Q: The target is a YlxR family protein from Nitrospirota: MPEHPQRTCVSCRAKKGRAELLRLVVENGRLVYDRGKVLSGRGYHVCREKQCIDVLMRGKRLKKIFKVDVEVGSLEHLKELLISEEIT

The starting antibody Fv, its heavy (H:) and light (L:) chains each numbered sequentially, is: VH: QVQLVQSGAEVRKPGASVTVSCKTSGYDSEDDWFVWVRQAPGQGLEWMGVISVVLNEKYFAQKFKGRVTLTRDTSTSTVFMELSSLRSDDTAIYYCARDDDIILDGSLIIYIDFWGQGTLVTVSS VL: DIVMTQSPLSLPVTPGEAASISCRSSQSVLDSDGFNRLDWYLQKPGQSPQLLIYLASIRFTGVPHRFSGSGSGTEFTLKISRVEAEDVGVYYCMQNLNGRTFGQGTKVEIK

Folding the sequences together gives this model.
């Protein structure tokens, strides 16, 4: 059986191989999409499903999970970017 | 203040079904997950399953797949557990509890922090 | 399923003495992120369970410091440094790595 690190989607709690999940990193108080899975720092993982992305981007959830204030406008842009990656 | 209030005791015959409700109050529980755990008389705790309110995602213990149905009604802040094809060894106290989460060092950490008062379900012929 | 085995199943104690409860898992509960997914609960007589320890060693909010957890992989211990009368009840370990499985419980009582 292949040995692949697994991660938990912060929204739906599904356990999947790390490559099957989108990775987000908090850098300088901003939530950044780590497309290449190369950024240093703590990574947060979410399914490529619109429903999981939507739940994560709710303001109450973001403050609980990331414990930082994130600009609302940048969240909407990030959400649209992550959803377009789901299609591809 | 977080409160989970469960429906009252139930008596059923073998082969029937039972539904236990769990109403949350004192906060907005839309983003919460709720677990169901049972305890037969004089026995230990047994996890049955979990439901996400907002996502309607559900995970079950293998022992209960096919007999347990978890649902929610977001308009009343209530989650429901239905157990079908009841047997006498399903006699137990059934608990709902909040399945909370945090992020620690980039990992999702899940723990059960608030419990309902329990609901006695008695199955006897 | 990961089987959780507790010992002892019954633990009579004198108030003021230390108590120690063991929990062994049939498989490692150490997750790929380096955290042991092992929690401890107390169920006092006539009450619902309450969380004491999560991730093997982290005390939940409001839990007295006389409770401590340790261990990794397959073997874990809950210690109560000075047992008080209010500590009586049944203690459960629970793994949270793959589904959830409780140990059989350890009944702590005053002798």
């Amino acid at each position: 059986m292949p040995e692949h690190p697994q991660r938990t989607c912060v929204s739906c709690r599904a356990k999947k191989g790390r490559a099957e999940l989108l990775r987000l990193v908090v850098e300088n108080g901003r939530l950044v999409y780590d497309r290449g899975k190369v950024l240093s720092g703590r990574g947060y993982h979410v399914c490529r499903e619109k429903q999981c992305i939507d739940v994560l981007m709710r303001g109450k959830r973001l403050k609980k999970i990331f414990k930082v204030d994130v600009e609302v406008g940048s969240l909407e842009h990030l959400k649209e970017l992550l959803i377009s990656e789901e299609i591809t | 203040q977080v409160q989970l209030v469960q429906s009252g005791a139930e008596v059923r015959k073998p082969g029937a079904s039972v539904t236990v409700s769990c109403k949350t109050s004192g906060y907005d529980s839309e983003d919460d997950w709720f677990v169901w755990v049972r305890q037969a008389p004089g026995q230990g705790l047994e996890w049955m399953g979990v439901i996400s309110v907002v996502l309607n995602e559900k995970y079950f213990a293998q022992k209960f797949k096919g007999r347990v149905t978890l649902t929610r009604d977001t308009s009343t802040s209530t989650v429901f557990m239905e157990l079908s094809s009841l047997r006498s060894d399903d006699t137990a106290i059934y608990y709902c509890a909040r399945d909370d989460d945090i992020i620690l060092d980039g990992s999702l950490i899940i723990y059960i922090d608030f419990w309902g008062q329990g609901t006695l379900v008695t199955v006897s012929s | 399923d990961i089987v959780m085995t507790q010992s002892p199943l019954s633990l009579p104690v004198t108030p003021g003495e230390a108590a120690s409860i063991s929990c062994r898992s049939s498989q490692s509960v150490l997750d790929s992120d380096g955290f042991n997914r092992l929690d401890w609960y107390l169920q006092k007589p006539g009450q619902s369970p309450q969380l004491l320890i999560y991730l093997a060693s982290i005390r939940f909010t409001g839990v007295p410091h006389r409770f401590s957890g340790s261990g990794s992989g397959t073997e874990f211990t809950l210690k109560i440094s000075r047992v008080e009368a209010e500590d009586v009840g049944v203690y459960y370990c629970m793994q949270n790595l793959n589904g959830r499985t409780f140990g059989q419980g350890t009944k702590v009582e005053i002798k």

A: Every structure and outcome here is a computational prediction for the interface, not a measurement.

Q: Would the H:Asp28→Gln/H:Leu55→Val/H:Ile103→Phe/H:Asp105→Gln variant be expected to bind better or worse than the start, our reference?

A: Worse, by prediction. H:Phe103 gains packing against the target's Val10 and Arg61, and H:Gln105 against its Arg42. But H:Gln28 loses the salt bridge to target Lys60, while H:Glu30 and H:Asp31 lose theirs to Arg58, which probably outweighs the gains.

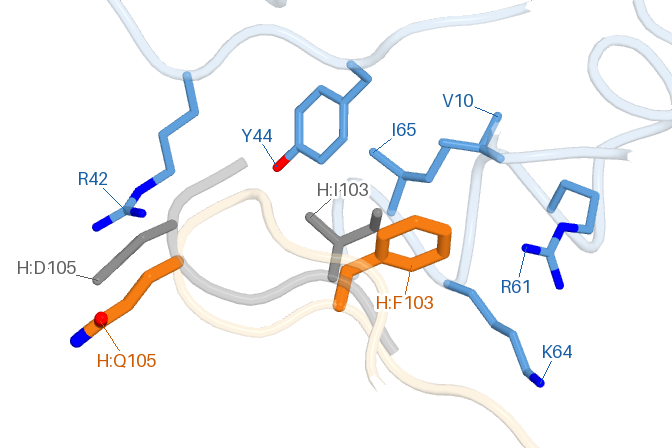
H:Ile103→Phe/H:Asp105→Gln near target Val10, Arg42 and Tyr44, with old side chains gray, new ones orange and target residues blue. Each close-up shows one of several predicted models, with close polar atoms joined by dashes; the description keeps to bonds found in a majority of the models.

Q: Does H:Asp28→Glu/H:Trp33→Gly/H:Leu55→Ile/H:Leu108→Phe improve predicted binding, or is it a liability?

A: It's a large predicted liability. No reliable complex emerges, so contacts cannot explain it. One suspect is removing the H:Trp33 ring, which lay against target Cys12 and Arg13.

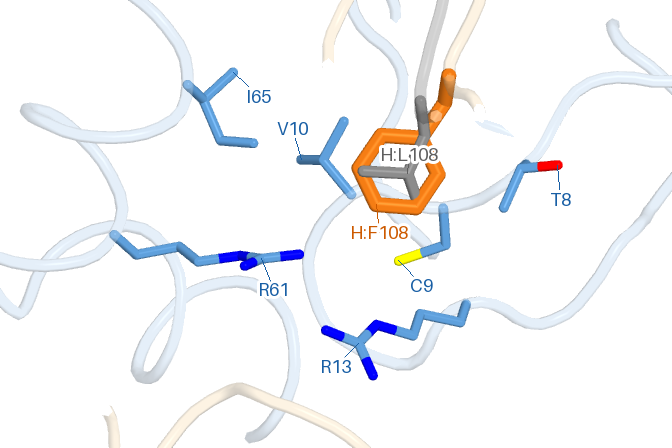
H:Leu108→Phe beside target Thr8, Val10 and Arg13.

Q: Which way does computed affinity move with H:Leu55→Ser/H:Tyr59→Phe/L:Ser32→Phe/L:Arg100→Tyr?

A: Sharply downward in the model. Leucine at H:55 nestled against target Cys12, Gln51 and Val55, whereas serine only grazes the last two. Both phenylalanines lack hydroxyls, forfeiting hydrogen bonds to the target backbone at Cys12 and Gln6, although L:Phe32 rests against Pro2 and Gln6.

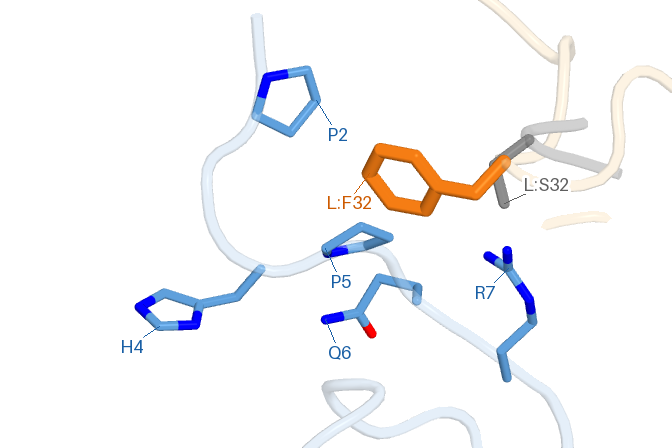
L:Ser32→Phe beside target Pro2 and Gln6.

Q: Is H:Glu30→Gln/H:Leu55→Gly/H:Asp101→Thr/H:Ile110→Val predicted to bind better or worse?

A: Worse than the reference, as modelled. H:Asp101 paired with target Arg13, Arg61 and Lys64; neutral threonine manages only a hydrogen bond to Arg13 and contact with Ile65. H:Gln30 releases target Arg58, and H:Gly55 gives up leucine's packing.

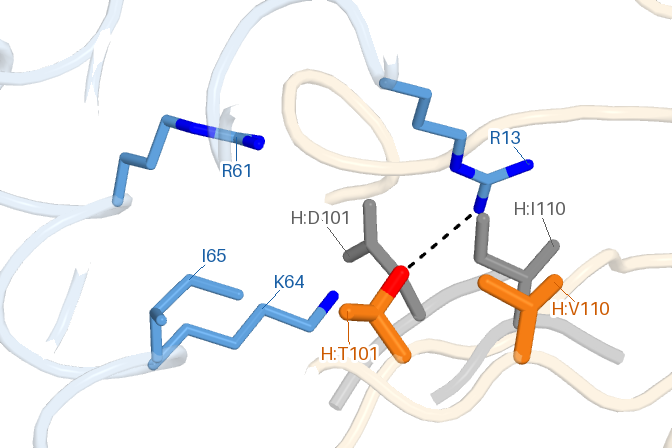
H:Asp101→Thr/H:Ile110→Val among target Arg13, Arg61, Lys64 and Ile65.

Q: Is H:Trp33→Phe/H:Ser107→Gly/L:Asp31→Glu/L:Leu97→Gly an improvement or a liability?

A: A predicted liability. The substituted positions keep their contacts, while H:Leu108 leaves target Val10 and H:Asp105 gains a salt bridge to target Arg42. These shifts offer no clear explanation.

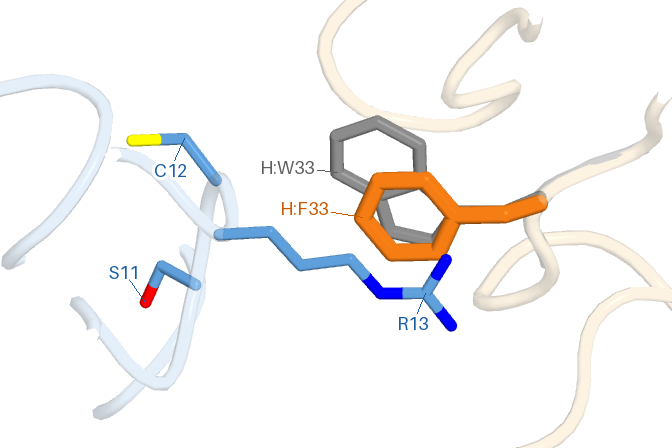
H:Trp33→Phe beside target Ser11, Cys12 and Arg13.

Q: Where does modelled affinity go with H:Val50→Ile/H:Tyr59→Pro/H:Asp101→Ser/H:Leu108→Tyr?

A: It's predicted to fall steeply. H:Pro59 loses the hydrogen bond to target Cys12, and H:Ser101 loses aspartate's salt bridges. A new hydrogen bond from H:Tyr108 to target Arg13 apparently cannot compensate.

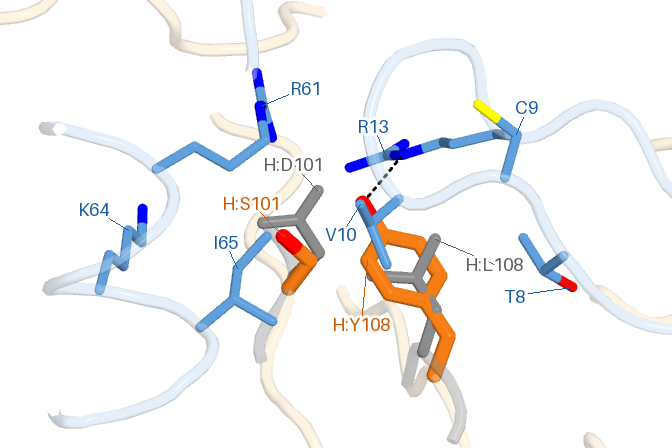
H:Leu108→Tyr/H:Asp101→Ser near target Thr8, Val10, Arg13 and Lys64.

Q: Would H:Trp33→Phe/H:Ile110→Tyr/L:Asp31→Glu/L:Arg100→Tyr fare better or worse?

A: It's predicted to bind worse. L:Tyr100 removes a positive charge beside target Arg13, but L:Arg37 now sits near the similarly charged target Lys15. H:Asp31 loses its salt bridge to target Arg58 as H:Asp32 gains one to Lys64, leaving the cause unclear.

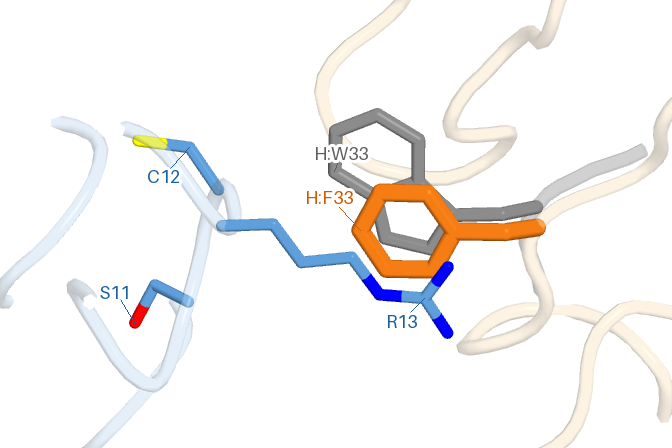
H:Trp33→Phe with target Cys12 and Arg13.

Q: Does H:Asp28→Ala/H:Val54→Gly/H:Tyr59→Phe/L:Leu97→Met help or hurt?

A: It hurts predicted binding badly. H:Ala28 cannot pair with target Lys60, H:Gly54 leaves target Val55, and H:Phe59 again drops the Cys12 hydrogen bond. Any of these could contribute.

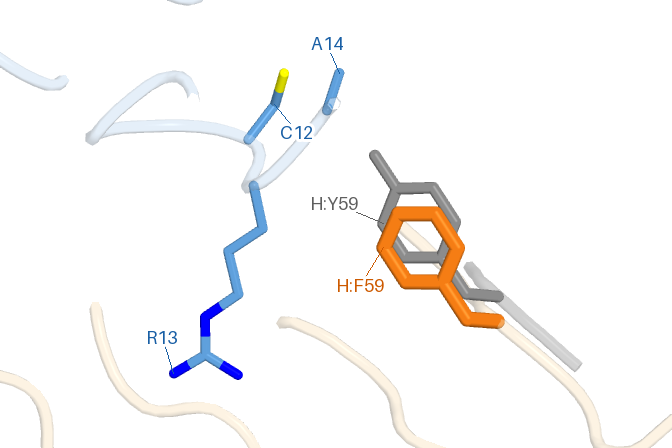
H:Tyr59→Phe beside target Cys12, Arg13 and Ala14.

Q: Which direction does predicted affinity take with H:Val54→Ile/H:Glu57→Arg/H:Asp101→Glu/H:Ile103→Phe?

A: Upward in the model, and this variant becomes the reference. Glutamate at H:57 only brushed target Cys12; arginine lies against it and pairs with the target's acidic Glu49. H:Phe103 adds target Val10 to its hydrophobic contacts, and H:Ile54 stays on Val55. H:Glu101 keeps target Arg13 and Arg61 but releases Lys64. No substitution earns sole credit, and H:Phe103 also appeared in a losing variant.

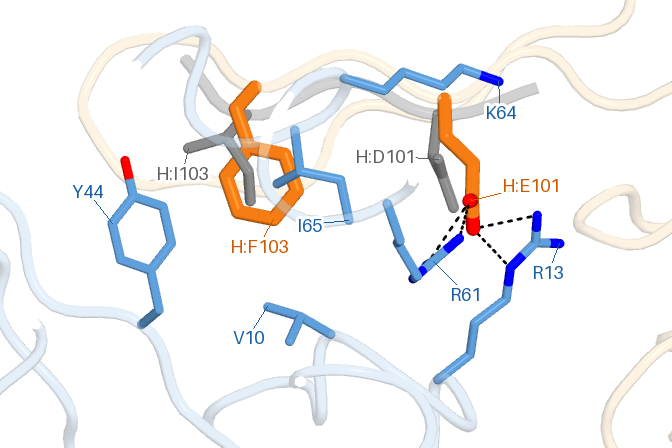
H:Ile103→Phe/H:Asp101→Glu near target Val10, Arg13, Tyr44 and Arg61.

Q: Would H:Ile110→Thr/H:Tyr111→Ala/L:Phe35→Tyr/L:Arg100→Ala do better or worse than that reference?

A: Better, by prediction, so these substitutions join the reference too. L:Ala100 plausibly relieves repulsion from target Arg13, although the losing L:Tyr100 variants show that removing this charge guarantees nothing. H:Thr110 mostly withdraws from Arg13, and neither H:111 nor L:35 holds the target before or after. Elsewhere, H:Asp99 and H:Phe103 gain backbone hydrogen bonds with target Arg13 and Lys67, respectively.

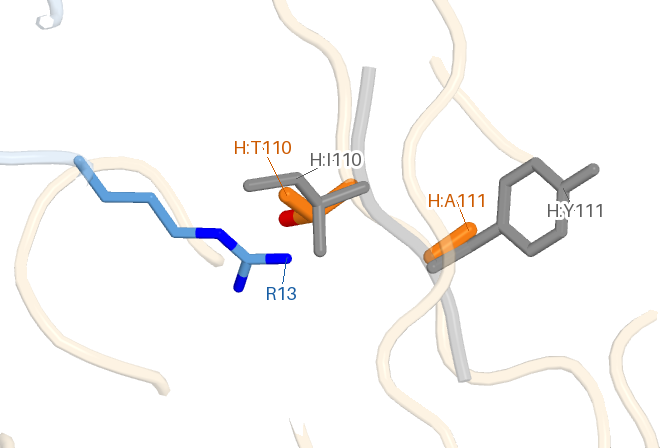
H:Ile110→Thr/H:Tyr111→Ala with target Arg13.

Q: Is H:Gly106→Leu/H:Ser107→Thr/L:Asp31→Tyr/L:Leu97→Phe a benefit or a liability?

A: A liability for predicted binding. L:Tyr31 trades a salt bridge with target Lys15 for a hydrogen bond to Thr8. H:Leu106 reaches target Arg42, but positions H:104 and H:106 lose their backbone bonds to Tyr44, perhaps because that loop shape needs glycine's flexibility.

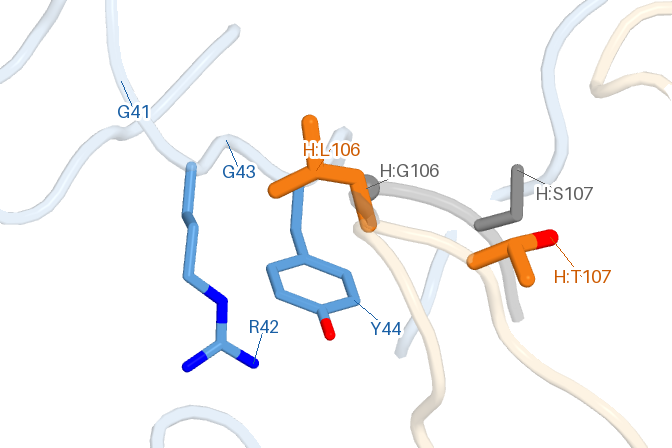
H:Gly106→Leu/H:Ser107→Thr beside target Arg42, Gly43 and Tyr44.

Q: How does computed affinity shift with H:Tyr59→Leu/H:Glu101→Trp/H:Leu104→Val/L:Leu97→Gln?

A: Far downward, by prediction. H:Trp101 spreads across target Arg13, Arg61, Lys64 and Ile65, but cannot replace glutamate's salt bridges. H:Leu59 and H:Val104 also lose hydrogen bonds to target Cys12 and Tyr44, respectively.

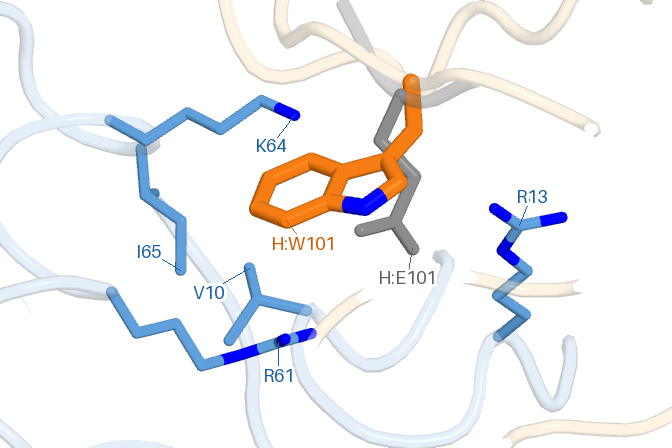
H:Glu101→Trp among target Arg13, Arg61, Lys64 and Ile65.

Q: Would H:Trp33→His/H:Leu55→Tyr/H:Phe103→Ile/L:Leu97→Asp come out better or worse?

A: Far worse than the reference, as computed. The binder cannot be placed reliably, so its new contacts are unknown. Altering the hydrophobic side chains at H:33, H:55 and H:103 together may spoil the fit.

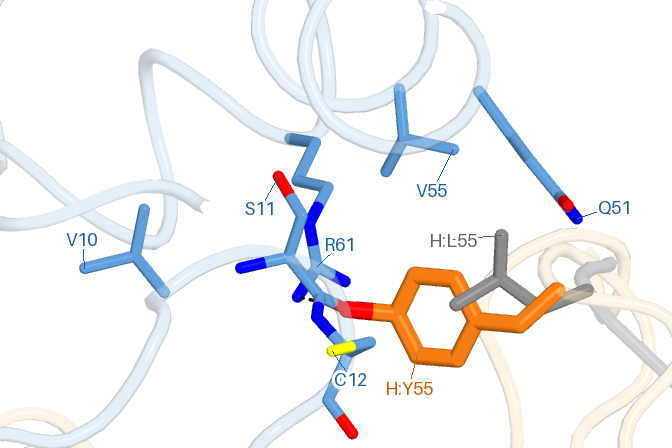
H:Leu55→Tyr near target Cys12, Gln51 and Val55.

Q: Does H:Trp33→Phe/H:Leu55→Ile/H:Phe103→Tyr/L:Leu97→Ala improve or impair the design?

A: It impairs predicted binding. The heavy-chain replacements keep their packing partners, but H:Ile55 and H:Tyr103 lose backbone hydrogen bonds with target Gln51 and Lys67. H:Asp31 and H:Glu101 also each lose a salt bridge, though H:Glu30 gains one. Even similar side chains appear to shift the fit.

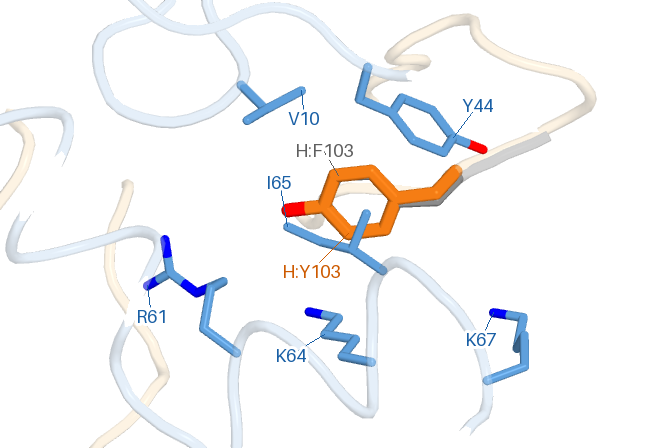
H:Phe103→Tyr near target Val10, Tyr44, Ile65 and Lys67.

Q: Which way does modelled affinity go with H:Leu55→Lys/H:Phe103→Val/H:Gly106→Gln/L:Leu97→Asn?

A: It's expected to drop sharply. H:Lys55 no longer presses against target Cys12 and Gln51, and the smaller H:Val103 misses target Val10 and Lys64. Replacing H:Gly106 again coincides with losing the backbone bonds to target Tyr44.

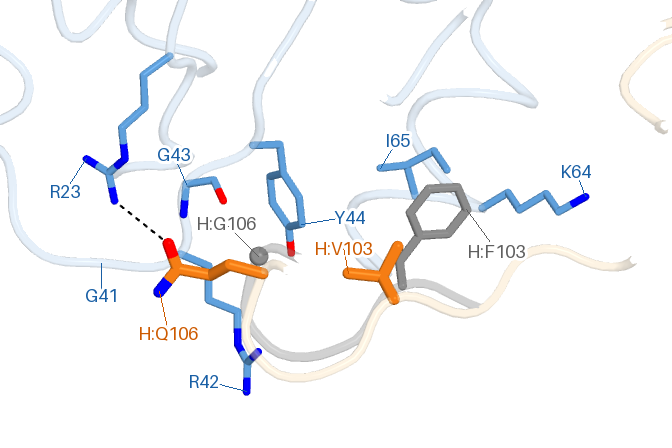
H:Phe103→Val/H:Gly106→Gln near target Gly43, Tyr44 and Ile65.

Q: Is H:Asp31→Tyr/H:Trp33→Lys/H:Tyr59→Pro/H:Asp99→Glu expected to bind better or worse?

A: Much worse, by prediction, with no dependable structure to show why. In the reference, these positions engage target Arg58, Cys12 and Arg13. Removing an acid and adding lysine beside such a basic surface is probably unfavorable.

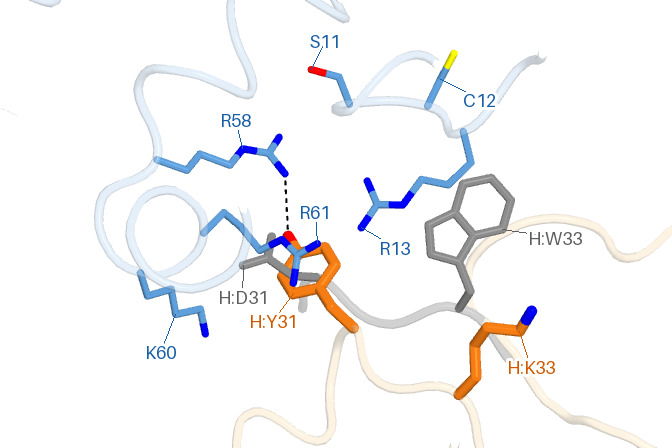
H:Asp31→Tyr/H:Trp33→Lys near target Cys12, Arg13 and Arg58.

Q: Which design is best overall?

A: The one combining H:Val54→Ile/H:Glu57→Arg/H:Asp101→Glu/H:Ile103→Phe with H:Ile110→Thr/H:Tyr111→Ala/L:Phe35→Tyr/L:Arg100→Ala, predicted to bind far better than the start: VH: QVQLVQSGAEVRKPGASVTVSCKTSGYDSEDDWFVWVRQAPGQGLEWMGVISVILNRKYFAQKFKGRVTLTRDTSTSTVFMELSSLRSDDTAIYYCARDDEIFLDGSLITAIDFWGQGTLVTVSS VL: DIVMTQSPLSLPVTPGEAASISCRSSQSVLDSDGYNRLDWYLQKPGQSPQLLIYLASIRFTGVPHRFSGSGSGTEFTLKISRVEAEDVGVYYCMQNLNGATFGQGTKVEIK

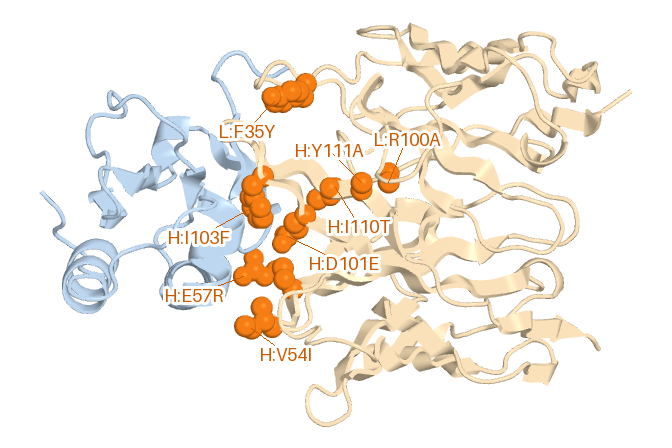
The final complex, with the target pale blue, the binder pale orange and side chains that differ from the start as orange spheres.

Q: What does this target want from a binder?

A: The substitutions come in groups, so individual preferences are inferences. The predictions favor acids facing the target's basic residues: H:Asp28 at Lys60, H:Glu30 and H:Asp31 at Arg58, H:Asp99, H:Asp100 and H:Glu101 around Arg13, Arg61 and Lys64, and L:Asp31 at Lys15. Positive charge suits H:57, opposite target Glu49, while a small neutral residue suits L:100.

They also favor hydrophobic packing on the target, with H:Trp33 on Cys12 and Arg13, H:Ile54 and H:Leu55 around Val55, and H:Phe103 across Val10, Tyr44 and Ile65. Hydrogen bonds complete the fit, from the H:Tyr59 hydroxyl to target Cys12 and from the H:Leu104 and H:Gly106 backbone to target Tyr44. The changes they disfavor are neutralizing the interface acids, shrinking those hydrophobic side chains, removing that hydroxyl and adding bulk at H:Gly106.